The surface this antibody Fv covers is a patch of helices and connecting loops on a helix-turn-helix transcriptional regulator from a Myxococcales bacterium. It includes basic side chains, some exposed backbone, a tryptophan and a glutamate.

Target: MPTVEPEELRARVAQRIRELAKRKGLALTRLADEAEVSRAHLWTILNGESAASIDFLAKLAKVLAVDPDELVRRHRKPRSPS

Starting Fv: VH: EVQLQQSGAELVKPGASVKLSCKASGYTFTDFKMYWVKQRPGQGPEWIGEIDPKKDTTKFNEKFKSKATLTVDKSSSTAYIQLSSLTSEDSAVYYCSSRPIFGPPTIGMIYWGQGTTLTVSS VL: DVVMTQTPKFLLVSAGDRVTITCKASQSVLDLLAWYQQKPGQSPKLLIYYASDRYTGVPDRFTGSGYGTDFTFTISAVQAEDLAVYFCQQIDEPPYTFGGGTKLEIK

Numbering runs sequentially along each chain. Every structure here, and every gain, loss or tie, is a computational estimate rather than a measurement. Each design is compared with the parent, the best sequence so far.

The first replacement is light-chain L30->R, at a CDR-L1 leucine that rests against target R18, A21, K22 and L28. The modelled interface deteriorates sharply. No reliable binding pose emerges, probably because a positive charge is unwelcome beside R18 and K22.

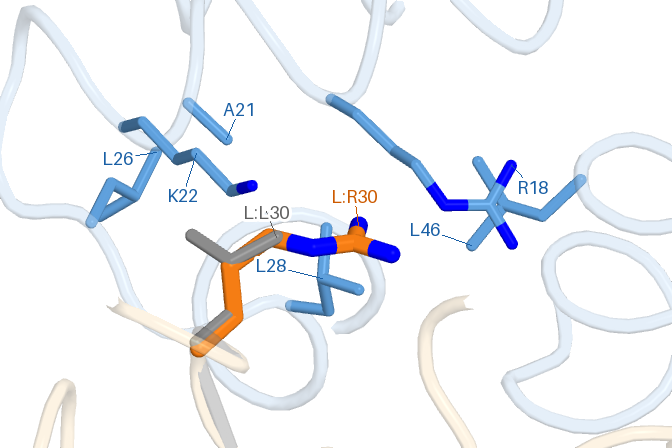
Light-chain L30->R overlaid on the parent's pose near target R18, A21, K22 and L28, with the old side chain gray, the new one orange and the target blue. Only one of the repeated predictions is pictured each time, with dashes for its possible hydrogen bonds; the text follows the consensus of the predictions, so the two can differ.

Heavy-chain R99->K changes a CDR-H3 arginine that lies against target W43 and forms a salt bridge with E49. This is predicted to diminish binding greatly, and the pose becomes uncertain. Lysine keeps the charge, so arginine's reach or flat guanidinium group may matter in this parent.

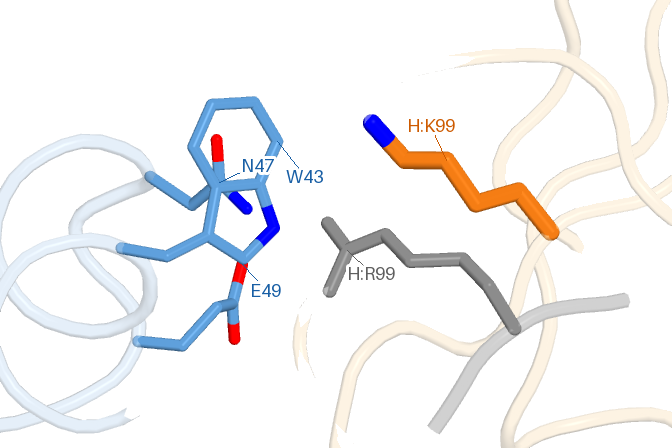
Heavy-chain R99->K with target W43, N47 and E49.

Light-chain S28->F replaces a CDR-L1 serine that touches target K22 and hydrogen-bonds to it through its own backbone. The modelled interface deteriorates badly, leaving no dependable pose. Phenylalanine has the same backbone atoms, but its ring may disturb their approach to K22.

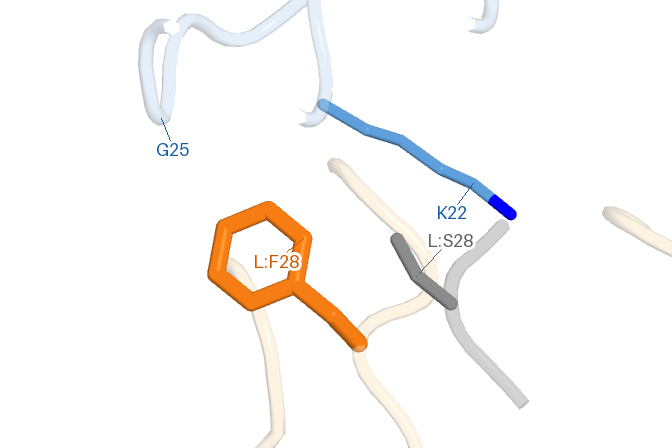
Light-chain S28->F with target K22 and G25.

Light-chain S28->L puts leucine at the same contact with target K22. Predicted binding falls steeply, again without a trustworthy pose. Together, these replacements suggest that the site prefers something small or polar to a large hydrophobic group.

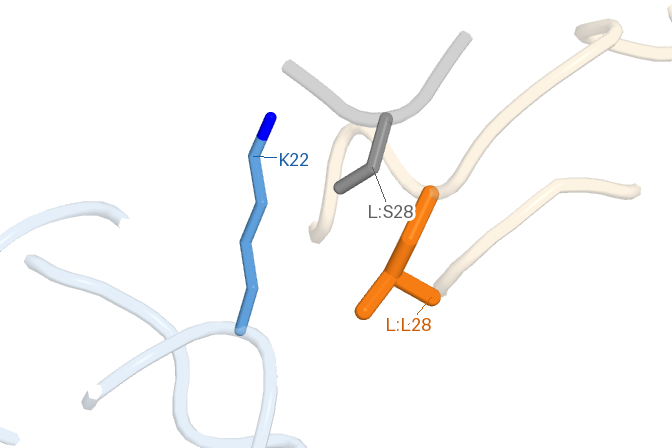
Light-chain S28->L beside target K22.

In CDR-H1, heavy-chain K33->E reverses the charge of a lysine that forms a salt bridge with target E49. The modelled interface is much poorer, and the Fv cannot be placed with confidence. Attraction to E49 has presumably become repulsion.

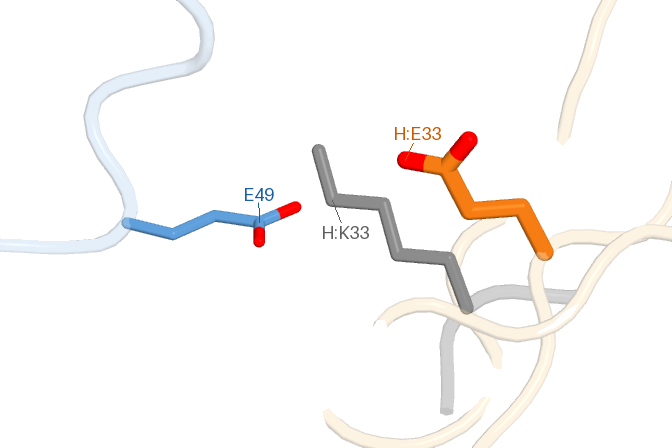
Heavy-chain K33->E beside target E49.

Light-chain L32->F enlarges a CDR-L1 leucine that sits against target L28. A large loss of binding is predicted. With no reliable pose the cause is uncertain, though the rigid ring may fit poorly where leucine did.

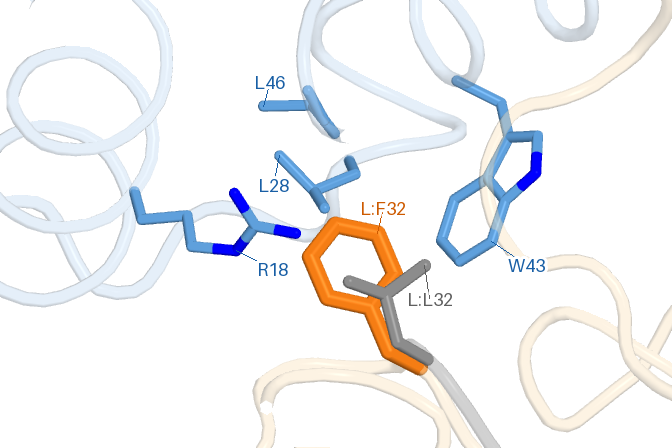
Light-chain L32->F overlaid on the parent's pose near target R18, L28, W43 and L46.

Light-chain D31->P replaces a CDR-L1 aspartate that touches target A27 and L28 and hydrogen-bonds to the backbone of L28 and T29, as well as the T29 side chain. The modelled interface deteriorates severely, and no convincing pose remains. Proline has no polar side chain to make those bonds, a likely reason for the loss.

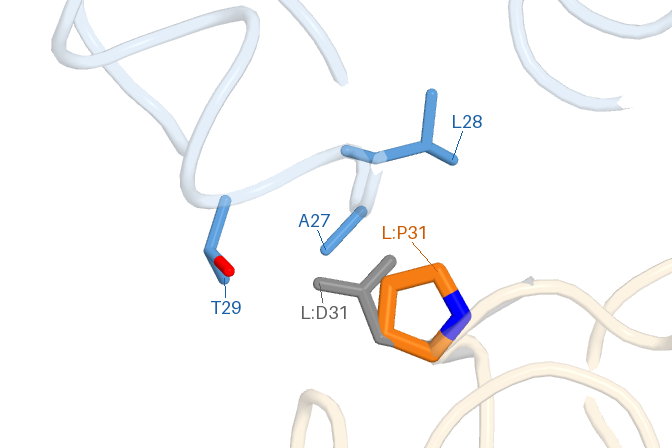
Light-chain D31->P overlaid on the parent's pose near target A27, L28 and T29.

Heavy-chain I107->S shrinks a CDR-H3 isoleucine that leans on target W43. Predicted binding is essentially unchanged, so the parent stays. Serine still touches W43, while heavy-chain K33 loses its close packing with E49. Isoleucine's bulk seems dispensable here.

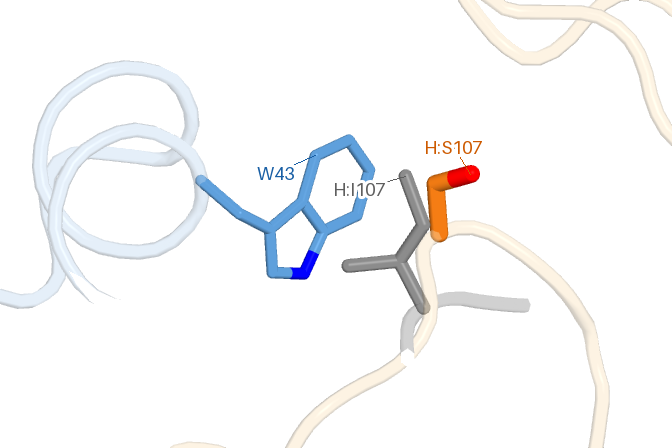
Heavy-chain I107->S beside target W43.

In CDR-L3, light-chain E93->P removes a glutamate that lies against target R18 and forms a salt bridge with it. The replacement is predicted to diminish binding drastically, with no credible pose. Proline both removes the charge and constrains the backbone, and either could be responsible.

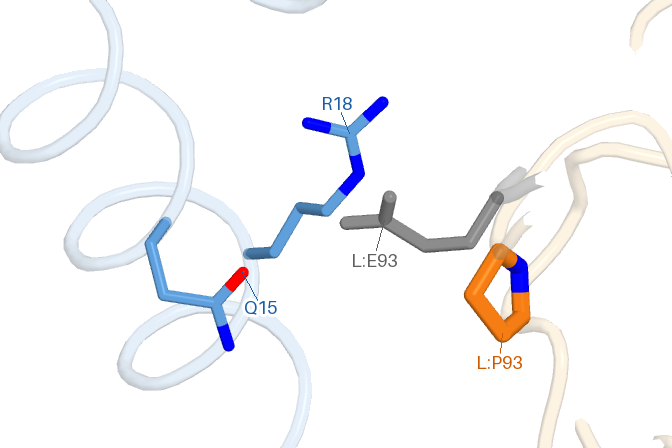
Light-chain E93->P overlaid on the parent's pose near target Q15 and R18.

Heavy-chain F32->Y/I107->P combines a CDR-H1 position that has no steady target contact with the isoleucine against target W43. The modelled interface improves, and this design becomes the parent. Y32 makes no steady contact either, P107 still meets W43, and heavy-chain K33 loses its packing against E49. The contacts do not explain the gain. Proline may steady CDR-H3, but neither replacement is tested alone.

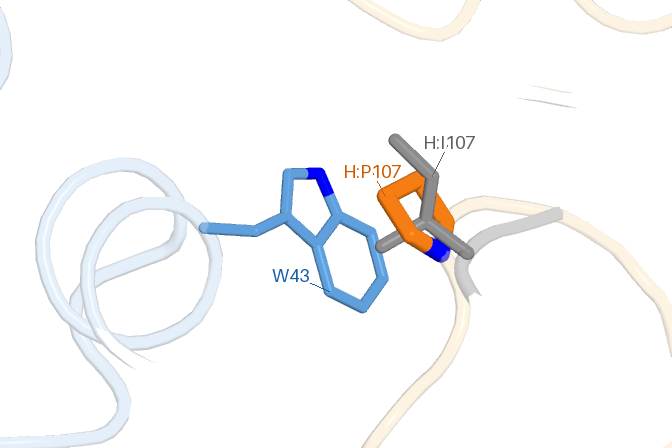
Heavy-chain I107->P beside target W43.

Light-chain D31->Y changes the aspartate that hydrogen-bonds to target L28 and T29. Predicted binding drops heavily, and the pose is unresolved. Like proline, tyrosine probably cannot stand in for a compact carboxylate accepting hydrogen bonds from the target's backbone.

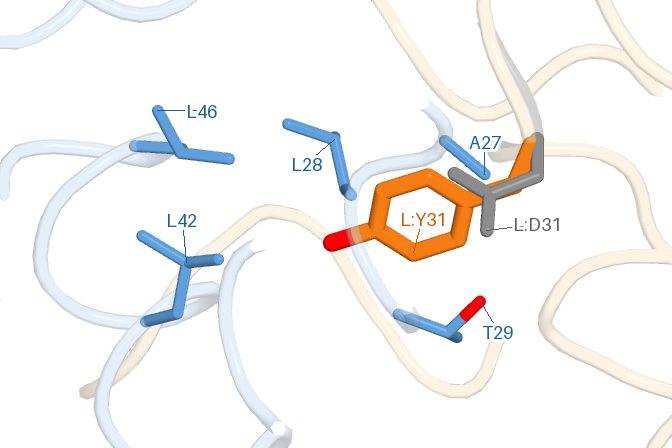
Light-chain D31->Y overlaid on the parent's pose near target A27, L28 and T29.

Light-chain L30->K replaces the leucine nestled among target R18, A21, K22 and L28. The modelled interface deteriorates greatly and yields no reliable pose. This matches the arginine result and supports the idea that a partly hydrophobic site with basic edges disfavors positive charge.

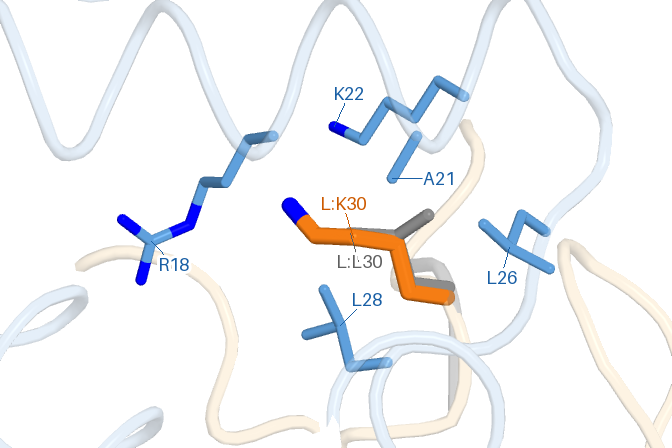
Light-chain L30->K overlaid on the parent's pose near target R18, A21, K22 and L28.

Heavy-chain P105->I changes a CDR-H3 proline that contacts target A40, W43 and T44. It is predicted to boost binding and is carried forward. Of those partners, isoleucine keeps only W43. Heavy-chain K33 regains its packing against E49, heavy-chain K59 hydrogen-bonds to the backbone of target N47, and heavy-chain E50 comes close to the like-charged E49. Meanwhile, light-chain L30 slips away from R18 and L28. These mixed shifts give no clear explanation, though removing proline may let the Fv settle differently.

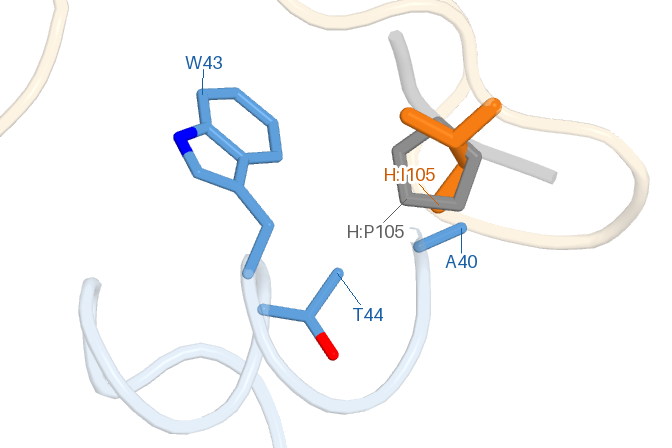
Heavy-chain P105->I with target A40, W43 and T44.

Heavy-chain T106->G strips the side chain from a neighboring threonine that has no steady target contact. The modelled interface improves greatly, giving a new parent. Glycine only grazes target A40 and W43, but heavy-chain K55 gains a salt bridge to E49 and heavy-chain F102 reaches T44. Heavy-chain D52 now sits near E49 instead of E50, while the K33 packing and K59 hydrogen bond disappear. Glycine's backbone freedom plausibly lets CDR-H3 adopt a shape that seats the heavy chain better.

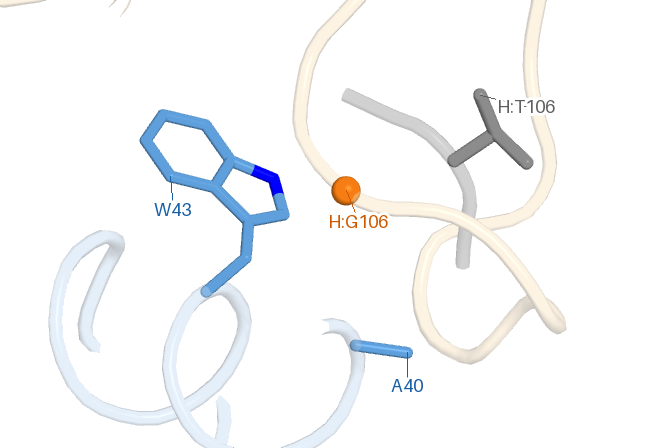
Heavy-chain T106->G, with the old binder overlaid on the new pose near target A40 and W43.

Light-chain L32->F/Y50->F alters the leucine that now touches target L28 and W43, plus a CDR-L2 tyrosine that contacts T29 and R39 and hydrogen-bonds to the R39 backbone. The pair is predicted to diminish binding strongly. F32 additionally reaches target L46 and F50 reaches W43, but the bond to R39 is gone. So are light-chain S28's bond to K22, heavy-chain K55's salt bridge and heavy-chain F102's contact with T44. Heavy-chain R99 regains W43 and E49, which the parent no longer engages through this residue, and heavy-chain E50 again approaches E49. Extra hydrophobic contact apparently cannot offset the lost polar bonds. L32->F fares badly alone in the starting design, so the missing tyrosine hydroxyl cannot be singled out.

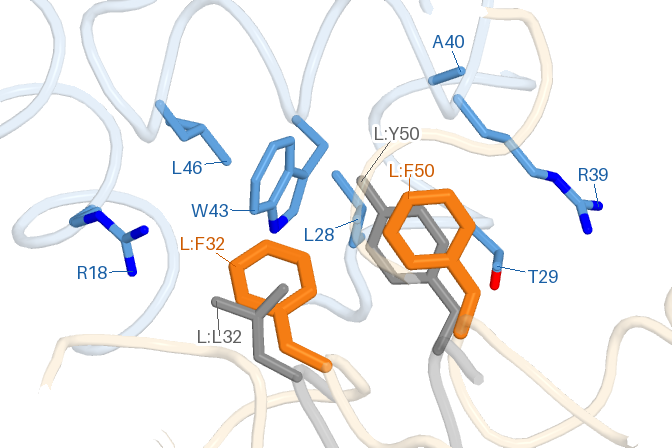
Light-chain L32->F/Y50->F with target L28, T29, R39, W43 and L46.

Heavy-chain I105->L swaps in an isomer for the isoleucine, which by now only brushes target A40. The modelled interface deteriorates. Leucine makes the same faint contact, so contacts offer no explanation. Isoleucine's branching near the backbone may better support the loop's shape.

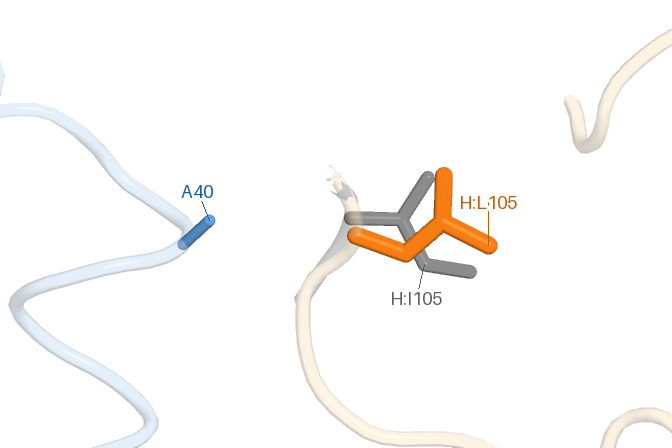
Heavy-chain I105->L beside target A40.

Heavy-chain F102->M/P104->V changes a CDR-H3 phenylalanine lying against target T44 and E49 and a proline that skims A40. Predicted binding declines. Both new residues keep the same partners, so the cost may lie in losing the aromatic face, the proline's rigidity, or both.

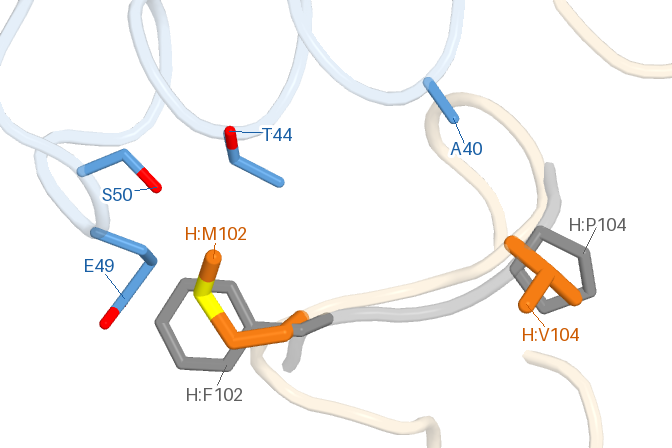
Heavy-chain F102->M/P104->V with target A40, T44, E49 and S50.

The best design overall carries heavy-chain F32->Y/P105->I/T106->G/I107->P and the original light chain. Its interface is modelled with confidence, and it is predicted to bind far better than the starting Fv.

Final Fv: VH: EVQLQQSGAELVKPGASVKLSCKASGYTFTDYKMYWVKQRPGQGPEWIGEIDPKKDTTKFNEKFKSKATLTVDKSSSTAYIQLSSLTSEDSAVYYCSSRPIFGPIGPGMIYWGQGTTLTVSS VL: DVVMTQTPKFLLVSAGDRVTITCKASQSVLDLLAWYQQKPGQSPKLLIYYASDRYTGVPDRFTGSGYGTDFTFTISAVQAEDLAVYFCQQIDEPPYTFGGGTKLEIK

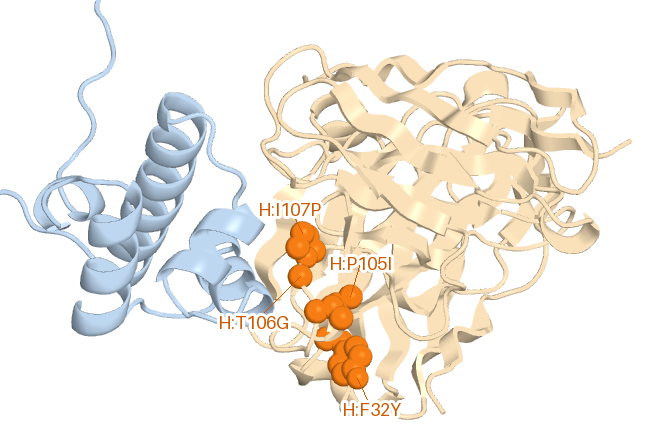
The final complex, with the target pale blue, the binder pale orange and the side chains that differ from the start shown as orange spheres.

For this target, the predictions favor a light chain that matches the basic patch and exposed backbone closely. That means small, polar S28 beside target K22, leucines at 30 and 32 against target L28, and the D31 carboxylate at target L28 and T29. In the final model, light-chain Y50 and Y67 hydrogen-bond to the target backbone at R39 and L26, D53 pairs with R39, and D92 pairs with R18 and K22, although the last three positions are never varied. The predictions argue against positive charge at light-chain 30, bulky hydrophobic groups at 28, phenylalanine at 32, proline or tyrosine at 31, and proline at 93.

On the heavy chain, the models favor positive charge around target E49, supplied by K33 and K55, and disfavor an acid at 33. R99 is worth keeping on the evidence of the starting design, though it makes no steady contact in the final one. Over the helix bearing target A40, W43 and T44, the shape of CDR-H3 appears to matter more than added bulk. The favored loop keeps F102 and P104, with isoleucine rather than proline or leucine at 105, glycine at 106, and a residue such as proline at 107 resting against W43.